# Antibody Fv variants against a hemerythrin family protein

The target was a hemerythrin family protein from Desulfovibrionaceae.

Target sequence: MIAWDESLAVGVTEIDEQHQAIIRLINDLAARQGQAEEADAAKALAFLRAYLHDHFDLETELMLDLGYPELDAHRQQHELFANHVIFFEIEKEFGVVSEQMLADILVFLKEWFISHITQEDKALGEFVRVQAMSG

Starting Fv, numbered sequentially along each chain: VH: QVQLVQSGAEVKKPGASVKVSCKASGYTFTYQDINWVRQAPGQGLEWMGWISPFYGSPNYAQKVQGRVTMTADTSTSTAYMDLRSLRSDDTAVYYCARLVPYRARIRVAVWGQGTTVTVSS VL: DIVMTQTPLSLSVTPGQPASISCKSSQSLSSDFDITYDYWYLQKPGQPPQLLIYKASNRASGVPDRFSGSGSGTDFTLKISRVEAEDVGIYYCMQKLFGLYTFGQGTKVEIK

The two are predicted to dock like this:
């Protein structure tokens, strides 16, 4: 379970709102461990993946609009996430997300997402603040 | 200039397949999804799906699930839509598009010129 | 799947008069975070569609201020305060939610 607190905020309203929504989706998926049917867990995971993809699009658009110098490095972190999710999606294509697979996915999501927002997204948020002050 | 340039018109028989290409230029191809939208004669717009060139993963509309494959070739900045087991009601103009920028006050949605696919016996 | 229902499907307007198009979604397009996933496109004769309104009420770049969007939840409206000859075409509402897109049926607007 991930608890939102202001130390996770990056200082960009739309990004912070989507981060809180993603945390809620991860926690909802975690609440399904040991209680949900495998098809329901697979559907919830597919929904979370689509939401994260939309979130990465928002960040990409923002970085492009601002001329963010670290855009490519930031997007490499998105690529690392997508590569791990692709491996999990192979097993989902057989229509089964086992309890062990769900547990492994949740550990990866929690660790990757917290690292991403506290490092890459915080750096983006700082750049946005500096640009607003100079303009 | 951001452009999406599509392959030419196709005439096919029922049961065949069609593969439409969409060449992107004027931006970094991997930064945004390519959507596919079709329009049958005299009908409205129907979303078919998108492909993420960066992640390589597609998402399809339920109506075409199982008959469509969307891919992207990053080395040529080209997206493809392959529709199989064609029926006469697949006759349409097929568009590729960058549909909905989150920051559309600054960015422009971009559509290809369209590719007419005619399915007839 | 989300269904987008437009009314009317056809509209004949005297130049200079207002026009209004309704769009209803089968489920809410509003998020808990004040993001509303309703969009409006215009397809002029012989052209690909062009974006008019994003996130229910924001005009896209280059769109005249006679166009306005409103609504939340399941009910959305596009208004043209004074219809001009260049506004002829088919108007579509569209939703983008959960990585899926759905267009309404379209509303043909023509000049009397």
């Amino acid at each position: 379970m991930i608890a939102w607190d202001e130390s996770l905020a990056v200082g960009v309203t739309e990004i912070d709102e989507q981060h809180q929504a993603i945390i809620r989706l991860i926690n909802d998926l975690a609440a399904r461990q040991g209680q949900a049917e495998e098809a329901d867990a697979a559907k919830a995971l597919a929904f979370l993946r689509a939401y994260l993809h939309d979130h990465f699009d928002l960040e990409t658009e923002l970085m492009l609009d601002l001329g963010y110098p670290e855009l490519d490095a930031h997007r490499q972190q998105h690529e690392l996430f997508a590569n791990h999710v692709i491996f999990f999606e192979i097993e989902k294509e057989f229509g089964v997300v086992s309890e062990q697979m769900l547990a492994d996915i949740l550990v990866f999501l929690k660790e990757w997402f917290i690292s991403h927002i506290t490092q890459e997204d915080k750096a983006l948020g700082e750049f946005v603040r500096v640009q607003a002050m100079s303009g | 200039q951001v452009q999406l340039v599509q392959s030419g018109a196709e005439v096919k028989k029922p049961g065949a397949s069609v593969k439409v290409s969409c060449k992107a230029s004027g931006y970094t191809f991997t930064y945004q999804d390519i959507n596919w939208v079709r329009q049958a004669p005299g009908q409205g717009l129907e979303w078919m799906g998108w492909i993420s060139p960066f992640y390589g993963s597609p998402n399809y509309a339920q109506k075409v699930q199982g008959r469509v494959t969307m891919t992207a070739d990053t080395s040529t900045s080209t997206a493809y839509m392959d529709l199989r087991s064609l029926r006469s009601d697949d006759t349409a103009v097929y568009y590729c598009a960058r549909l909905v920028p989150y920051r559309a006050r600054i960015r422009v949605a971009v559509w290809g010129q369209g590719t007419t696919v005619t399915v007839s016996s | 799947d989300i269904v987008m229902t437009q009314t009317p499907l056809s509209l004949s307007v005297t130049p200079g008069q207002p026009a209004s198009i309704s769009c209803k979604s089968s489920q809410s397009l509003s998020s808990d975070f004040d993001i509303t996933y309703d969009y409006w496109y215009l397809q002029k004769p012989g052209q690909p569609p062009q974006l008019l309104i994003y996130k229910a009420s924001n005009r896209a770049s280059g769109v005249p201020d006679r166009f306005s969007g409103s609504g939340s939840g399941t009910d959305f409206t596009l208004k043209i305060s004074r219809v001009e000859a260049e506004d002829v075409g088919i108007y579509y509402c569209m939703q983008k939610l959960f990585g899926l897109y759905t267009f309404g049926q379209g509303t043909k607007v023509e000049i009397k």

None of these antibodies was made or assayed; all structures and binding effects are predictions.

## The contacts around target Arg75, Glu61 and Phe47

Step 1 put tyrosine in place of VH Phe54 and valine in place of VL Phe98. The first phenylalanine had rested on the target's Arg75 and Glu79, the second on its Phe47. The variant was expected to be a stronger binder and became the incumbent, the base for further mutations. VH Tyr54 kept its packing and hydrogen-bonded to the target backbone at Arg75 and Gln76, while VL Val98 reached target Phe47, Ala50 and Tyr51. The smaller side chain may have seated better there, though this step could not separate the two mutations.

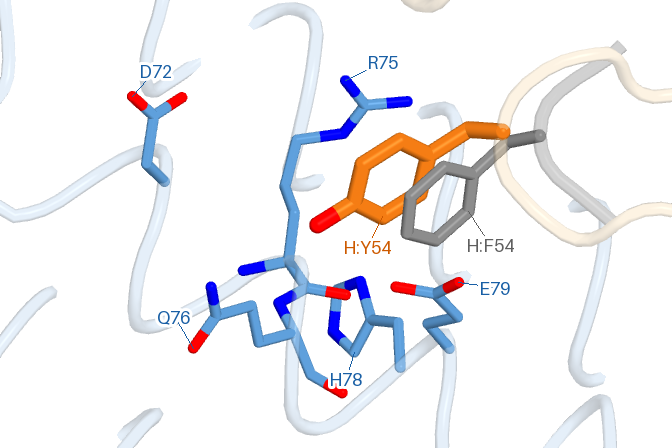
Tyrosine in place of VH Phe54 near target Arg75, Gln76 and Glu79, with the old side chain gray, the new one orange and target residues blue. Throughout, dashed lines are the polar contacts of just the one model drawn; the text follows the consensus of the predictions, so the two can differ.

Step 2 tried phenylalanine in place of VH Tyr102, which lay against target Asp57, Leu58 and Glu61 and made a backbone hydrogen bond to Glu61. A far weaker binder was expected, and tyrosine stayed. No reliable pose emerged, so new contacts could not be read. The hydroxyl may suit this acidic patch better than a bare ring.

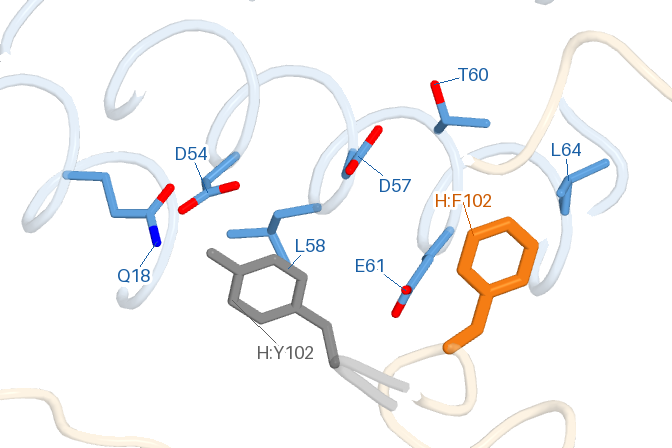
Phenylalanine in place of VH Tyr102, laid onto the incumbent's pose beside target Asp57, Leu58 and Glu61.

Step 3 combined methionine in place of VH Ile106, which touched target Leu64 and Asp65, with valine in place of VL Phe33, which touched target Leu25 and Phe47. This was expected to be a stronger binder, and both mutations were carried forward. VH Met106 retained only the Asp65 contact, VL Val33 grazed target Ala21, Arg24, Phe47 and Tyr51, and VL Tyr37 gained a hydrogen bond to target Glu14. Less bulk perhaps let VL settle better, but either mutation could have contributed.

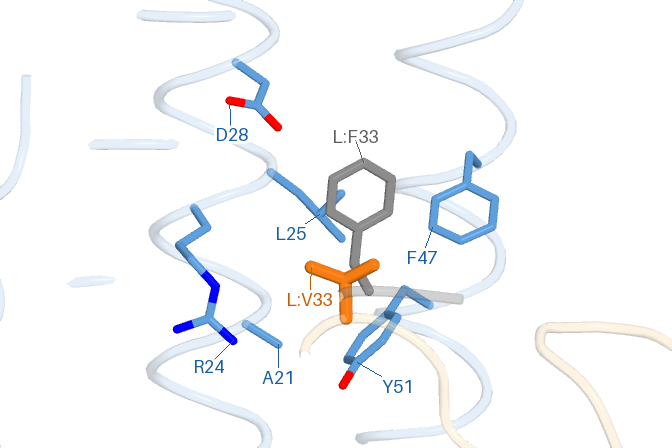
Valine in place of VL Phe33, with target Ala21, Arg24, Leu25, Phe47 and Tyr51.

Step 4 restored phenylalanine in place of VH Tyr54, which packed against target Arg75 and Glu79 and hydrogen-bonded to Glu79 and the Arg75 backbone. Expected to be a stronger binder, this variant became the incumbent. The ring kept its packing without the hydrogen bonds, and VH Asp33 no longer sat close to the like-charged target Asp57. Those bonds may not have repaid the cost of stripping water from the hydroxyl. The result also pointed to VL Val98 as the likely source of the gain in step 1.

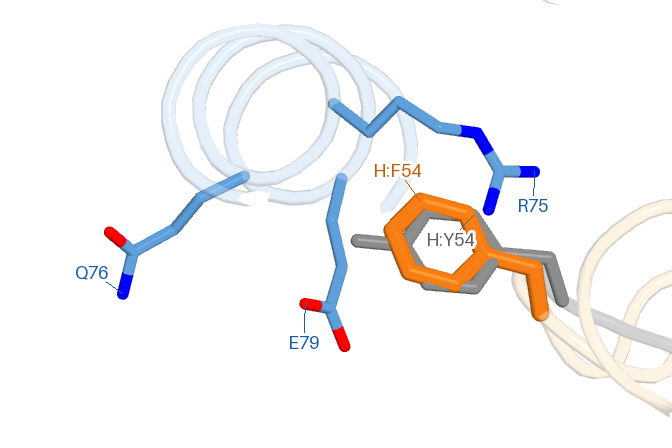
Phenylalanine in place of VH Tyr54, with target Arg75, Gln76 and Glu79.

## CDR-L1, CDR-H1 and CDR-L3

Step 5 introduced glycine in place of VL Asp34, which only brushed target Phe47. The variant was expected to be a much weaker binder and was dropped. Glycine made no lasting contact, VL Val98 lost target Tyr51, and VL Gly99 lost its backbone hydrogen bond to target Asp54. The aspartate may have supported a loop shape that flexible glycine could not hold.

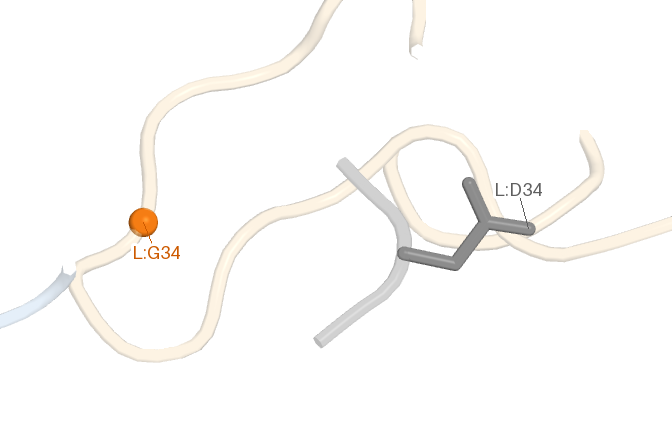
Glycine in place of VL Asp34, with the old binder laid onto the new pose.

Step 6 paired alanine in place of VH Tyr31 with leucine in place of VL Val98. The tyrosine had covered target Leu64 and Leu71 and hydrogen-bonded to Asp72; the valine had met target Phe47, Ala50 and Tyr51. The expectation was a far weaker binder, so the incumbent stood. Alanine merely skimmed target Thr60, Leu64 and Arg75, leucine held only Phe47, and the VL Gly99 bond disappeared again. Lost packing at either site could explain the drop.

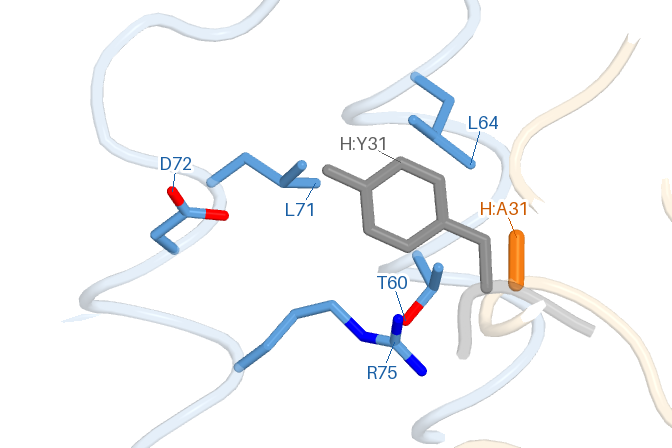
Alanine in place of VH Tyr31, with target Leu64, Leu71, Asp72 and Arg75.

Step 7 put proline in place of VL Ser31, which had no persistent target contact. It was expected to be a weaker binder and was set aside. Proline also stayed off the target, while VL Ile35 lost its contact with target Gln18. Restricting the backbone may have disturbed the rest of the loop.

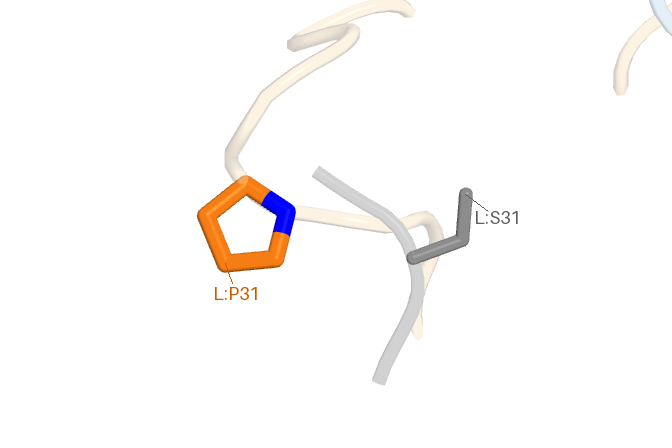
Proline in place of VL Ser31, with the old binder superimposed on the new pose.

Step 8 used tyrosine in place of VH Thr30, whose backbone hydrogen-bonded to target Arg75, and isoleucine in place of VL Val98, the partner of target Phe47, Ala50 and Tyr51. A much weaker binder was expected, and neither mutation was kept. The Fv shifted: the tyrosine scarcely reached target Asp72, the isoleucine moved to target Glu91, and VH Asp33 and VH Trp50 both left target His53. Added bulk at one or both sites may have been incompatible with the earlier pose.

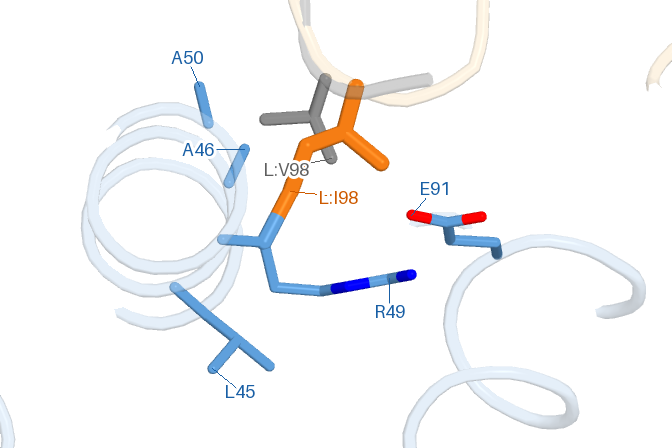
Isoleucine in place of VL Val98 near target Ala46, Arg49, Ala50 and Glu91, with the old binder laid onto the new pose.

## The target's Leu25 patch and the VH loops

Step 9 tried tryptophan in place of VL Val33, which in the incumbent nestled among target Ala21, Arg24, Leu25 and Phe47. The variant was expected to be a weaker binder, so valine remained. Tryptophan kept those neighbors and added a backbone hydrogen bond to target Tyr51. The contacts did not explain the loss, though fitting the large ring may have strained the loop.

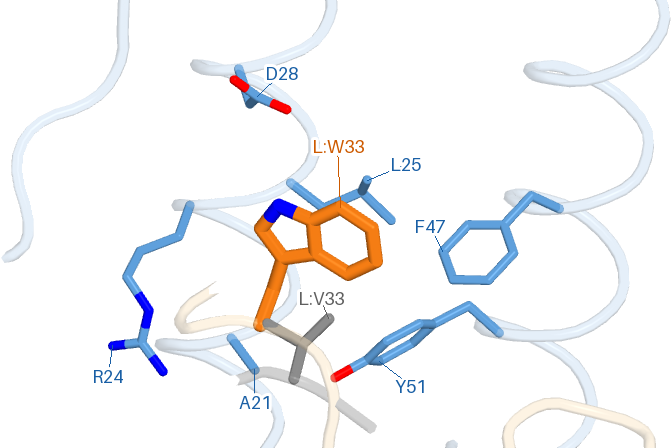
Tryptophan in place of VL Val33, with target Ala21, Arg24, Leu25, Phe47 and Tyr51.

Step 10 put alanine in place of VH Val100 and serine in place of VH Ala104, neither of which had consistently touched the target. The result was expected to be a comparable binder, and the incumbent was retained. Both new residues lightly touched target Glu61, and the serine also brushed Asp65, which VH Met106 no longer contacted. These marginal positions seemed to tolerate the modest changes.

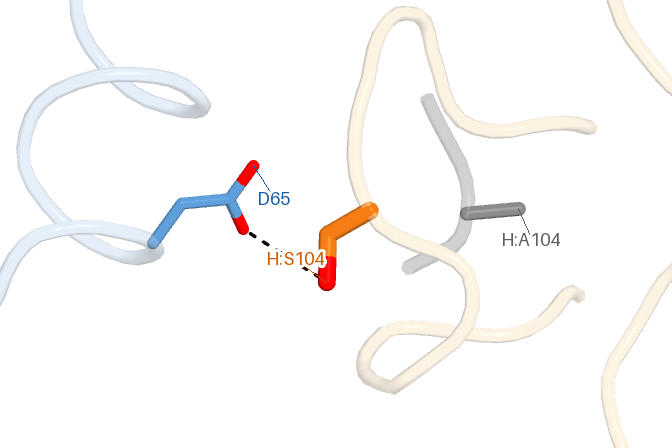
Serine in place of VH Ala104, beside target Asp65.

Step 11 combined valine in place of VH Tyr31 with leucine in place of VH Tyr55. The former tyrosine had engaged target Leu64, Leu71 and Asp72, the latter His53, His78, Glu79 and Ala82. This variant, expected to be a far weaker binder, was discarded. Of those target residues, valine kept only Leu64, and leucine only His53 and Ala82. Aliphatic side chains probably could not span the surfaces the rings had covered, although each mutation's share was unresolved.

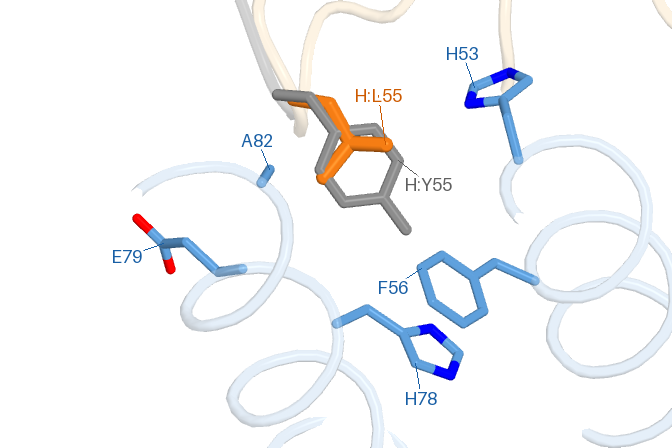
Leucine in place of VH Tyr55, with target His53, His78, Glu79 and Ala82.

## The surface around target Tyr51, and CDR-H2

Step 12 introduced threonine in place of VL Val33, amid target Ala21, Arg24, Leu25 and Phe47. A weaker binder was expected, and the incumbent held. Threonine met target Leu25, Phe47 and Tyr51, with a backbone hydrogen bond to the last, but lost Ala21 and Arg24. Since threonine is about valine's size, its polarity was the likely drawback on this largely hydrophobic patch.

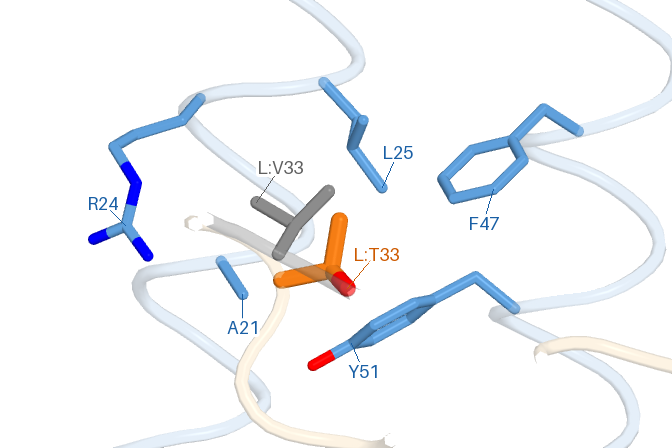
Threonine in place of VL Val33, with target Ala21, Arg24, Leu25, Phe47 and Tyr51.

Step 13 put valine in place of VL Leu97, which grazed target Asp54, and leucine in place of VL Val98, which sat against target Phe47, Ala50 and Tyr51. The swap was expected to give a much weaker binder and was not adopted. VL Val97 had no stable contact, VL Leu98 missed target Tyr51, and VH Tyr102 stopped packing against target Glu61. With composition unchanged, the placement of bulk along this loop appeared to matter.

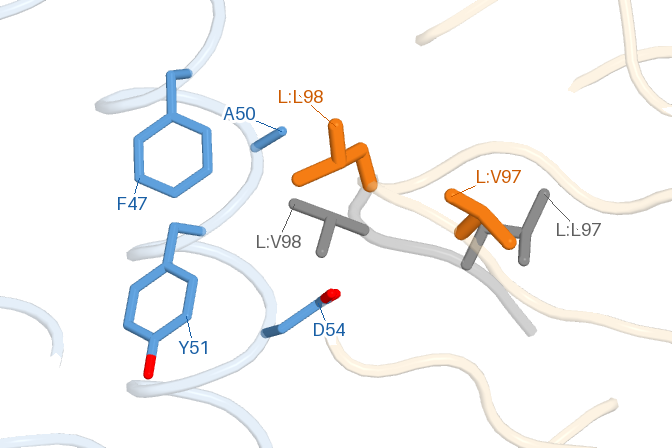
Leucine in place of VL Val98 and valine in place of VL Leu97, with target Phe47, Ala50, Tyr51 and Asp54.

Step 14 restored phenylalanine in place of VL Val33, the neighbor of target Ala21, Arg24, Leu25 and Phe47. It was expected to be a weaker binder, and valine was kept. The ring lay on target Leu25, Phe47 and Tyr51, giving up Ala21 and Arg24. This lone reversal suggested that valine's compact fit had contributed in step 3.

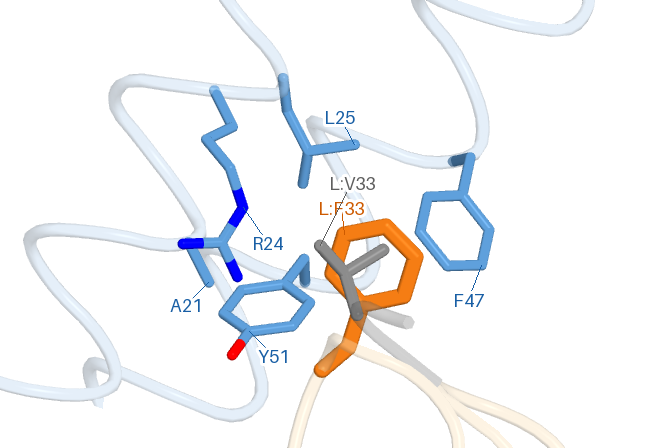
Phenylalanine in place of VL Val33, with target Ala21, Arg24, Leu25, Phe47 and Tyr51.

Step 15 paired threonine in place of VH Pro58, which had no regular target contact, with tyrosine in place of VL Val33, on the target's Ala21, Arg24, Leu25 and Phe47. The expectation was a weaker binder, leaving the incumbent unchanged. The threonine stayed off the target, and the tyrosine hydrogen-bonded to target Asp28 but lost Ala21. Ring bulk was again a plausible cause, though removing the proline could also have mattered.

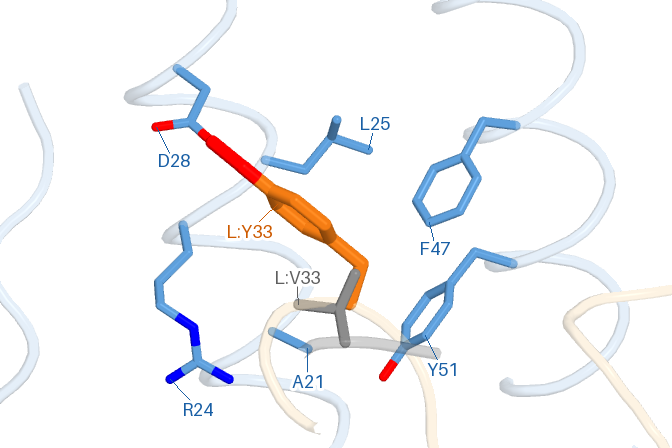
Tyrosine in place of VL Val33, with target Arg24, Leu25, Asp28 and Phe47.

## The whole interface

The best design was the incumbent from step 4, expected to be a far stronger binder than the start. It carried methionine in place of VH Ile106 and valine in place of both VL Phe33 and VL Phe98.

Final sequence: VH: QVQLVQSGAEVKKPGASVKVSCKASGYTFTYQDINWVRQAPGQGLEWMGWISPFYGSPNYAQKVQGRVTMTADTSTSTAYMDLRSLRSDDTAVYYCARLVPYRARMRVAVWGQGTTVTVSS VL: DIVMTQTPLSLSVTPGQPASISCKSSQSLSSDVDITYDYWYLQKPGQPPQLLIYKASNRASGVPDRFSGSGSGTDFTLKISRVEAEDVGIYYCMQKLVGLYTFGQGTKVEIK

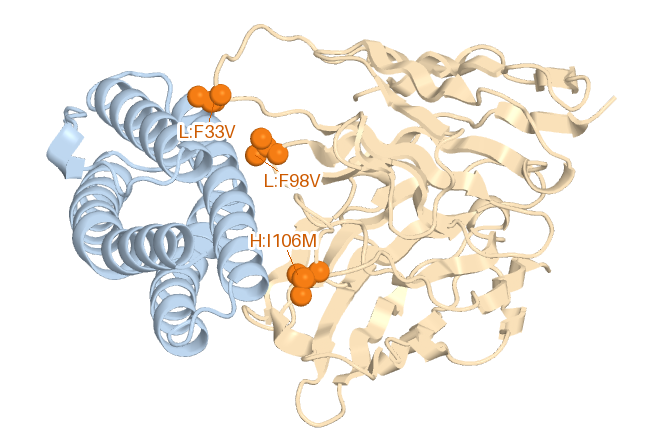
The final complex, with the target pale blue, the binder pale orange and side chains that differ from the start as orange spheres.

In VH, the predictions favored aromatic rings: Tyr102 against the target's Asp54, Leu58 and Glu61, and phenylalanine over tyrosine at position 54, against its Arg75 and Glu79. Paired mutations also supported VH Tyr31 by target Leu64, Leu71 and Asp72, and VH Tyr55 between target His53 and Ala82. The final model had salt bridges from VH Arg103 and VL Lys55 to target Glu14, and from VL Lys96 to target Asp54. Those residues were never varied, and VH Met106 was never assessed alone.

In VL, the predictions favored compact, nonpolar valines at positions 33 and 98, around target Phe47. Aromatics and threonine were disfavored at 33, and larger side chains at 98, though 98 was only ever changed in pairs. The predictions also argued against glycine at VL 34, proline at VL 31, and trading a close hydrophobic fit for an extra hydrogen bond.